Interviewer: A lysine sits just ahead of a proline in a surface loop of our target, the chemotaxis protein CheY from Comamonadaceae. The binder is a helical miniprotein of 93 residues.

Target sequence: MRILYVEDNCELRDTIGLLMEGEGRTVVTCATAEEALQRDAALPHDVVVSDVSLPGMSGLDLCRHLLASNPQRWVVLCSGYPLEHGVGTLGTHVRSLLKPFELEELEELLDVIASHLQSASPA

Starting binder: SRAAVAEVERRTREELRQHNEELDAILLPYYRVAREEGFENLPPDFIRAYKEEMRRGRERQRDILQRQYDELVRLGAPPEVIEKARRDVELVR

Structure prediction before any mutation:
């Protein structure tokens, strides 16, 4: 499963990015949503995990761009405040994590997504 | 009024943003050690300290959201706004 992780804090990005790797996961990290769009266009990822609070384009804006080209994209939005109940209105495969979250919570969500991707592959 | 309700919500969002930046800084040393040592190799007192920082951070986040709820009730905000604020408190564990 290819994961695109978007986080503007350099040390947090590198540390959490490395902690997500392994167990059938490959992680690509970006500092900005603009870079994430460029990388995803060059080689699409299975899931995008993005902080909502980013310099320039927000993680919510990133999510909207990804869904405009493919409404079935898996996107996990990490937010320091409760997102409106409407993350489902953004897309069927949009999920949210309220910061602070335990790394296990993120891993469990990624495992669920991976399982869904494997089940849905033949369809 | 709508303006007063909107200001409470805006202030709460900014308080949460500031709190989360501080909490990220507190937690980063723990993530760094976990990366270097492997999570399964961490001593019990280290894990306990990490969990305590998480608990304190969530408790403070809940307090911020609780103050938003209390203030919205005091202002007589619309029922749907109060209900959302109540659910937001419940989401923080």
């Amino acid at each position: 499963m290819r994961i695109l992780y978007v986080e503007d804090n350099c040390e947090l990005r590198d540390t959490i990015g490395l902690l997500m790797e392994g167990e059938g996961r490959t992680v690509v990290t970006c500092a900005t949503a603009e870079e994430a769009l460029q990388r995803d266009a060059a080689l699409p990822h299975d899931v995008v995990v993005s902080d909502v609070s980013l310099p320039g384009m927000s993680g919510l804006d990133l999510c909207r761009h990804l869904l405009a080209s493919n409404p079935q994209r898996w996107v996990v939005l990490c937010s320091g405040y409760p997102l409106e109940h409407g993350v489902g209105t953004l897309g069927t495969h949009v999920r949210s994590l309220l910061k602070p979250f335990e790394l296990e919570e993120l891993e469990e969500l990624l495992d669920v997504i991976a399982s869904h991707l494997q089940s849905a592959s033949p369809a | 009024s709508r303006a007063a309700v909107a200001e409470v919500e805006r202030r709460t969002r900014e308080e949460l943003r500031q709190h989360n930046e501080e909490l990220d800084a507190i937690l980063l040393p723990y993530y760094r050690v976990a990366r270097e040592e492997g999570f399964e190799n961490l001593p019990p007192d280290f894990i306990r300290a990490y969990k305590e920082e998480m608990r304190r951070g969530r408790e403070r986040q809940r307090d911020i959201l609780q103050r938003q709820y209390d203030e919205l009730v005091r202002l007589g905000a619309p029922p749907e706004v109060i209900e959302k604020a109540r659910r937001d408190v419940e989401l923080v564990r």

How do they meet?

Designer: That lysine, the target's Lys99, forms a salt bridge with binder Asp24. The binder's first helix also lies against target Leu12, Ile16 and Leu19, its second crosses the loop at Pro100, and its third reaches Pro82. All structures and binding effects here are inferred by computation, not measured.

Interviewer: What does the swap Y31D do?

Designer: It is predicted to bind far more weakly. Tyr31, on the binder's first helix, rests against target Leu12, Ile16 and Leu103. With aspartate, the binder has no reliable placement. A charge is probably costly among those hydrocarbon side chains, so the starting design remains the current lead.

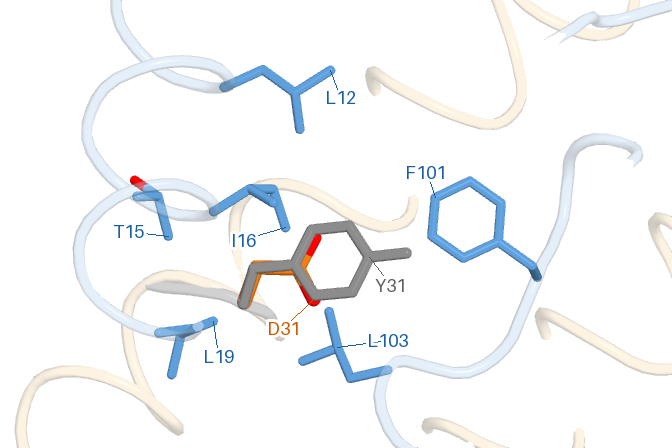
Y31D, overlaid on the earlier pose, by target Leu12, Ile16 and Leu103, with the old side chain gray, the new orange and target residues blue. Here and below, any dashes link polar atoms that lie close in one sampled model; a bond that most other predictions lack is treated as absent in the text.

Interviewer: And A34G, farther along that helix?

Designer: It scores about level with the current lead and is not kept. Alanine and glycine both just graze target Leu19, so the lost methyl group seems to contribute little.

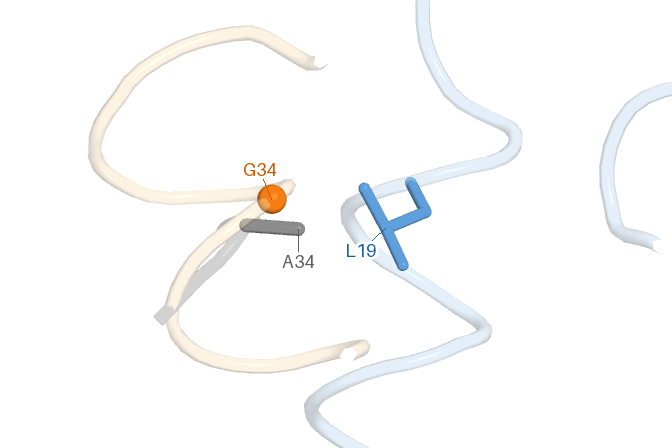
A34G beside target Leu19.

Interviewer: What about A34P+R35Q?

Designer: The pair is computed to be roughly neutral, and neither swap carries forward. Binder Pro34 brushes target Leu19 and Leu103. Arg35 lies against target Thr15, Leu18 and Leu19, while glutamine keeps both leucines and hydrogen-bonds to the Thr15 backbone. This candidate alone cannot tell us whether both swaps are harmless or their effects cancel.

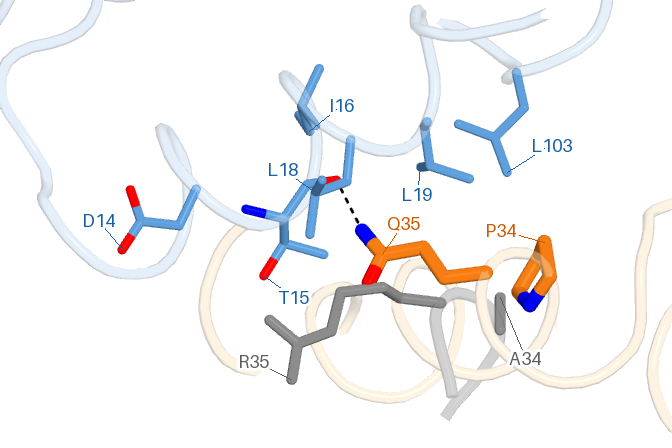
A34P+R35Q near target Thr15, Leu18, Leu19 and Leu103.

Interviewer: How does L28F fare?

Designer: It is predicted to impair binding. Leu28, in the binder's first helix, fits against target Glu11 and Leu12. Phenylalanine keeps Glu11 but trades Leu12 for polar Asn9. The ring apparently fits less well than a branched chain, so leucine stays.

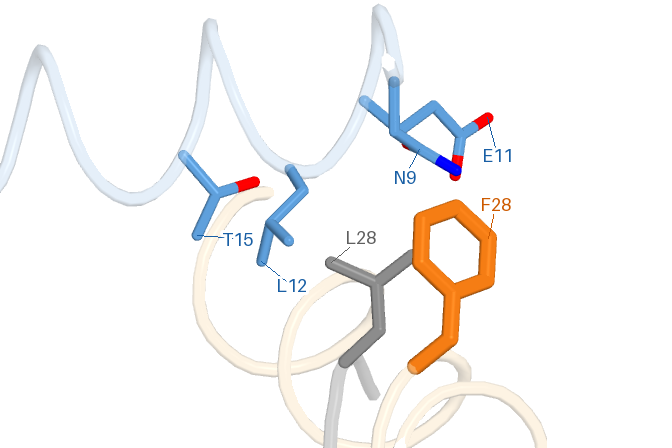
L28F with target Asn9, Glu11 and Leu12.

Interviewer: What happens with R35G?

Designer: Predicted binding is essentially unchanged, and the swap is set aside. Glycine loses target Thr15 and only skims Leu18 and Leu19, while binder Tyr31 picks up Thr15. That may compensate, or arginine may offer little net benefit to begin with.

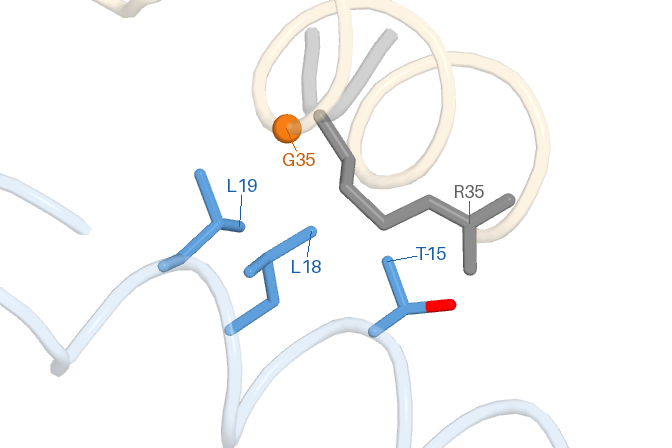
R35G opposite target Thr15, Leu18 and Leu19.

Interviewer: And L27Y?

Designer: This candidate scores below the current lead. Leu27, on the first helix, makes only glancing contact with target Pro100, yet tyrosine leaves the binding arrangement uncertain. Crowding by the larger ring is possible, but the contacts don't explain the loss.

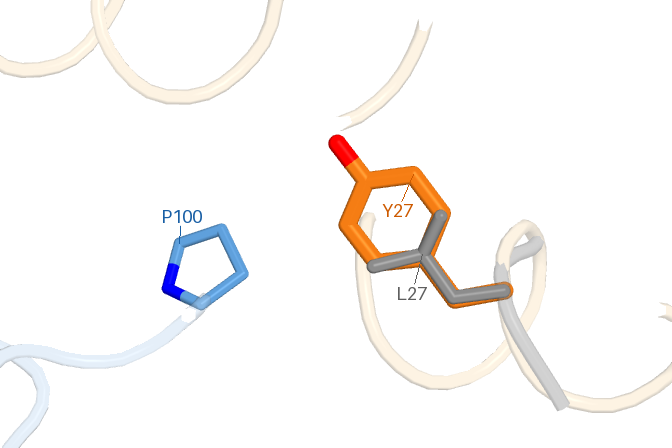
L27Y near target Pro100.

Interviewer: On the second helix, what does M54E do?

Designer: It is computed to be strongly unfavorable. Binder Met54 lies across target Pro100, Phe101 and Glu102, and with glutamate no dependable complex emerges. A flexible nonpolar chain presumably suits that loop, whereas a carboxylate would face both hydrophobic surface and the like charge of Glu102.

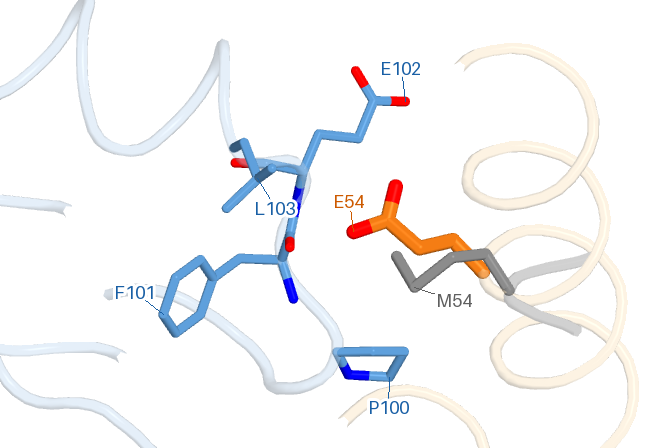
M54E against target Pro100, Phe101 and Glu102.

Interviewer: What about R35Q alone?

Designer: It is predicted to bind more tightly and becomes the current lead. Binder Gln35 gives up arginine's contact with target Thr15 but keeps Leu18 and Leu19. A neutral chain of moderate length may cover those leucines without bringing a charge close, while glycine covers very little. The result also suggests that Pro34 offsets the benefit in the earlier pair.

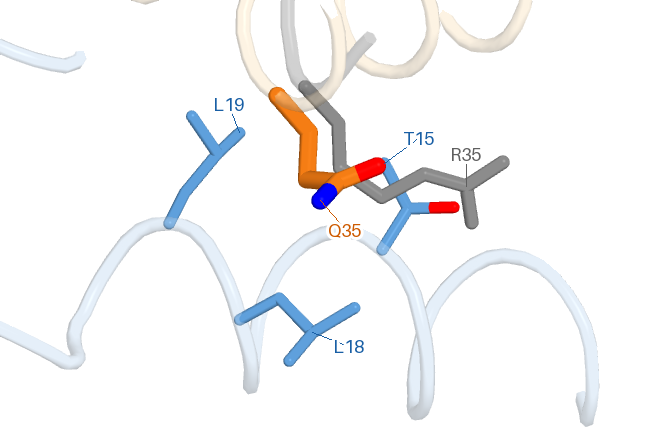
R35Q alongside target Thr15, Leu18 and Leu19.

Interviewer: How does R87F compare, on the third helix?

Designer: It scores about the same as the current lead and is not adopted. Neither arginine nor phenylalanine holds a lasting contact with the target, so the ring seems to have nothing to work against.

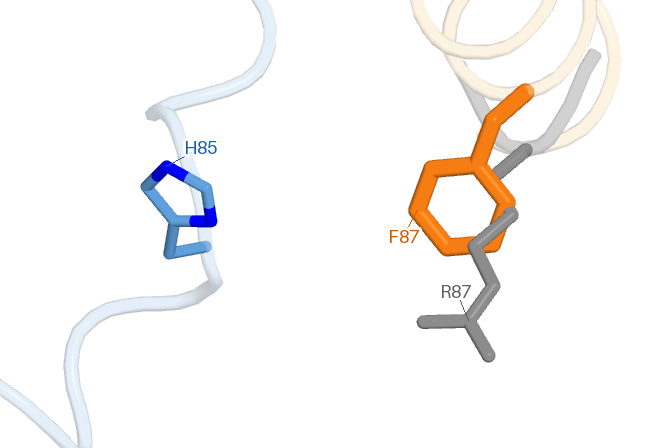
R87F with target His85.

Interviewer: And Y31K?

Designer: It is predicted to impair binding severely. Tyrosine's contacts with target Leu12, Ile16 and Leu103 give way to a complex with no trustworthy arrangement. Since aspartate behaves likewise, this nonpolar patch appears to reject either charge.

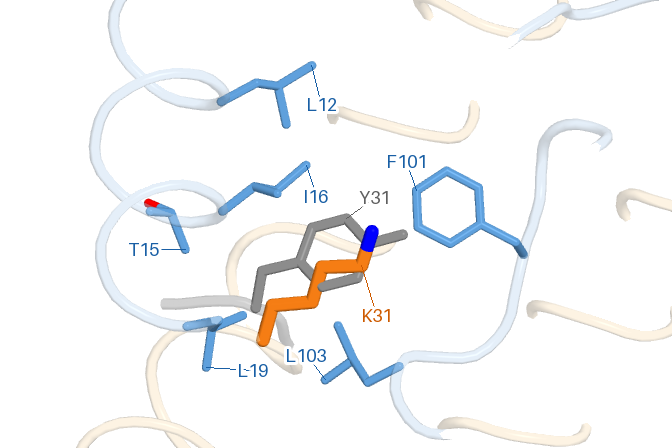
Y31K among target Leu12, Ile16 and Leu103.

Interviewer: What does R87Y change?

Designer: Computed binding hardly moves, so arginine stays. Tyrosine does reach target His85, which arginine doesn't steadily touch. An added contact at the rim of the site need not bring a predicted gain.

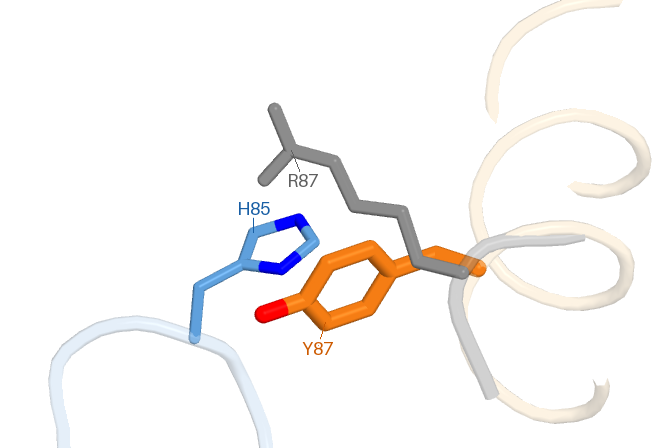
R87Y next to target His85.

Interviewer: What about L28K+K84M?

Designer: Together they score far below the current lead. There, binder Leu28 touches target Glu11, Leu12 and Thr15, and Lys84 on the third helix rests against target Glu84. The candidate cannot be placed with confidence. It puts a charge by Leu12 and removes one that complements Glu84, and either could be responsible.

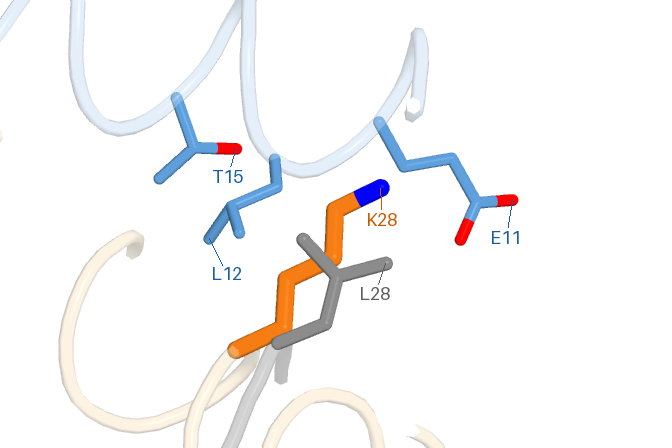
L28K near target Glu11, Leu12 and Thr15.

Interviewer: And R87M?

Designer: It is computed to be about neutral and is not retained. Methionine, like arginine, finds no steady partner on the target. With charged, aromatic and flexible nonpolar side chains all faring alike, binder position 87 looks peripheral.

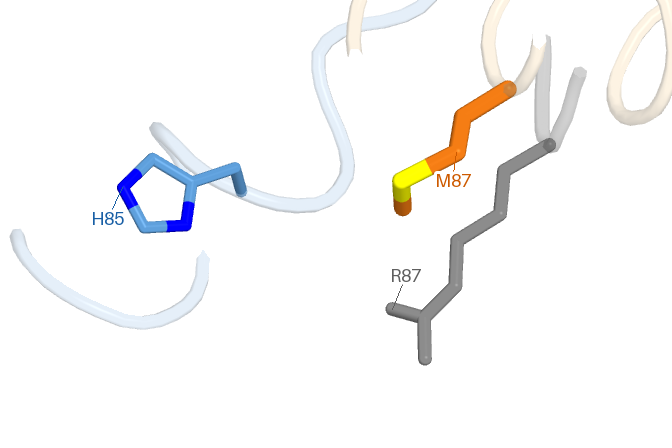
R87M with target His85.

Interviewer: Back on the first helix, how does N20T do?

Designer: It is predicted to improve binding, and it joins Gln35 in the current lead. Binder Asn20 hydrogen-bonds to the target's Gly80 backbone in the starting design, but merely rests against Gly80 once Gln35 is present. Threonine keeps that contact and adds target Lys99. Its compact, branched shape may fill the space between the two loops better.

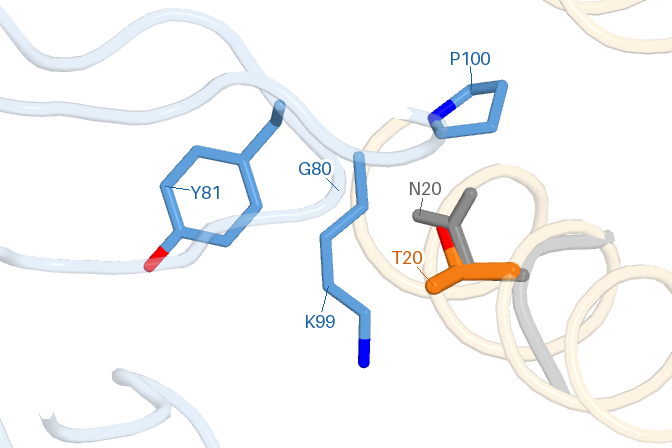
N20T by target Gly80 and Lys99.

Interviewer: What about L28Q?

Designer: This candidate is predicted to bind more weakly, so Leu28 remains. Glutamine still touches target Glu11 and Leu12 and turns the Thr15 contact into a hydrogen bond. That bond probably doesn't repay the loss of nonpolar surface. Taken with phenylalanine, it suggests that both shape and hydrophobicity matter here.

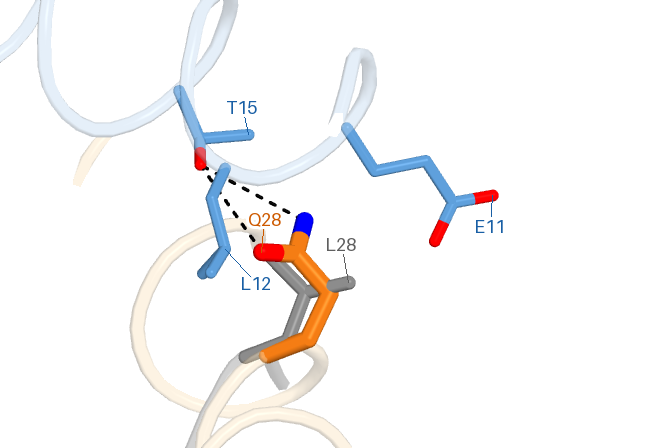
L28Q with target Glu11, Leu12 and Thr15.

Interviewer: And L65P?

Designer: It is computed to be unfavorable. Binder Leu65 sits against target Pro82, and proline loses that contact. Proline also lacks the backbone hydrogen that a helix needs, so it may disturb the binder's second helix too.

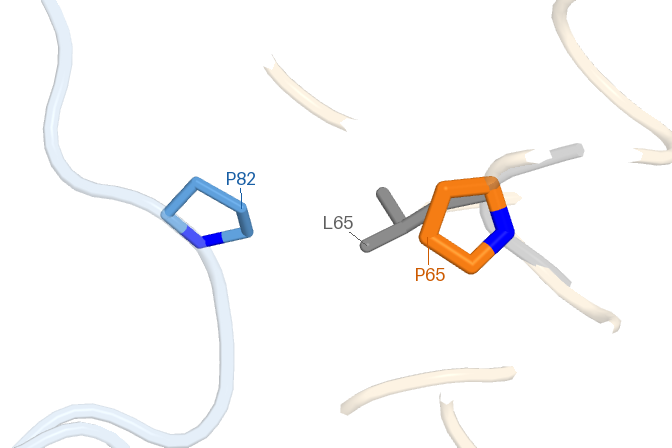
L65P facing target Pro82.

Interviewer: How does Y31L+R32K come out?

Designer: It scores above the current lead and takes its place. Binder Tyr31, by now touching target Leu12, Ile16, Leu19 and Leu103, becomes a leucine touching just Ile16 and Leu19. Arg32 only skirts target Glu11 and Thr15 in the preceding lead, whereas Lys32 forms a salt bridge with Glu11 and lies against Thr15. Leucine preserves the nonpolar character that aspartate and lysine lack at position 31, but neither swap can be credited separately.

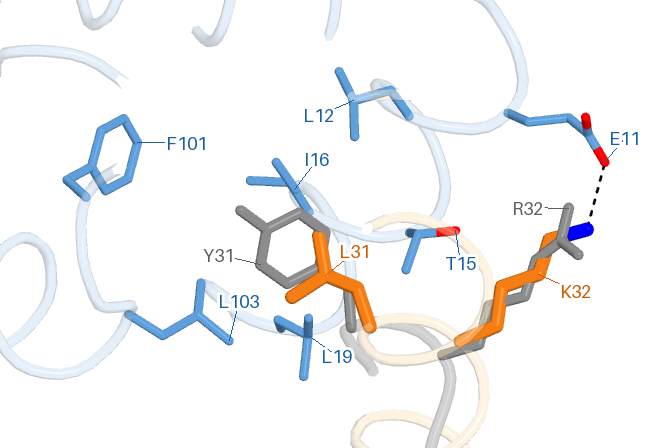
Y31L+R32K with target Glu11, Thr15, Ile16 and Leu19.

Interviewer: What about D24E+Q35R?

Designer: The pair is predicted to impair binding and is dropped. Binder Glu24 keeps aspartate's contact with target Leu12 and its salt bridge to Lys99, but comes close to negatively charged target Glu7. Arg35 keeps target Leu18 and Leu19 and adds a hydrogen bond to Thr15, while binder Arg58 loses target Pro100. Charge repulsion could contribute, as could undoing the earlier glutamine gain, but their shares are unknown.

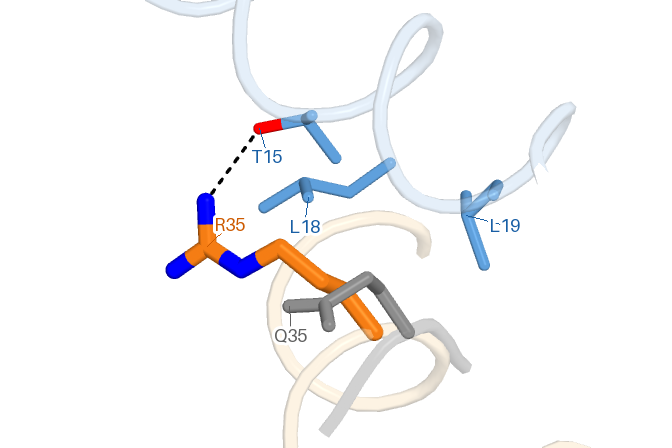
Q35R beside target Thr15, Leu18 and Leu19.

Interviewer: Which design comes out best overall?

Designer: The one carrying N20T+Y31L+R32K+R35Q. It scores far above the starting design, and its interface is modelled with confidence.

Final binder: SRAAVAEVERRTREELRQHTEELDAILLPYLKVAQEEGFENLPPDFIRAYKEEMRRGRERQRDILQRQYDELVRLGAPPEVIEKARRDVELVR

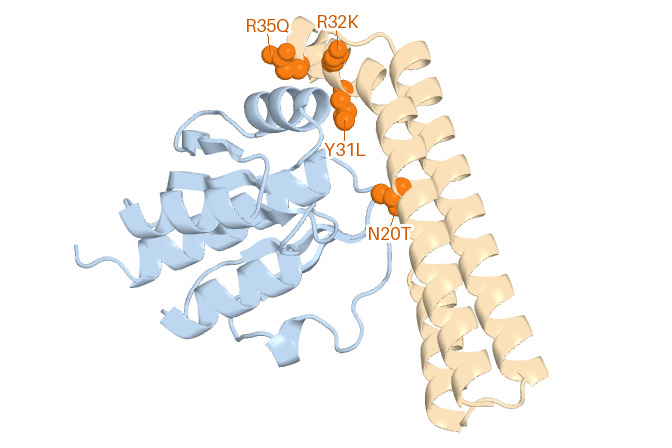
The final complex, with the target pale blue, the binder pale orange and side chains that differ from the start as orange spheres.

Interviewer: So what does this target want from a binder?

Designer: The predictions favor nonpolar cover for its hydrophobic surfaces. That means binder Leu28 against target Leu12, a hydrophobic residue at binder position 31 against Ile16 and Leu19, Met54 across the loop from Pro100 to Glu102, and Leu65 on Pro82. They also favor compact Thr20 beside target Gly80 and Lys99, and neutral Gln35 over target Leu18 and Leu19.

Around these, the best model pairs opposite charges: binder Asp24 with target Lys99, Lys32 with target Glu11, and Lys51 and Arg58 with target Glu102. Binder Gln61 hydrogen-bonds to the target backbone at Gly80 and Lys99. None of those polar interactions is tested in isolation.

The predictions argue most strongly against a charge at binder position 31 or an acid at 54. They also disfavor phenylalanine or glutamine at 28, tyrosine at 27 and proline at 65, and they give some reason to keep acidic groups away from target Glu7. The swaps tried at binder positions 34 and 87 offer no predicted gain.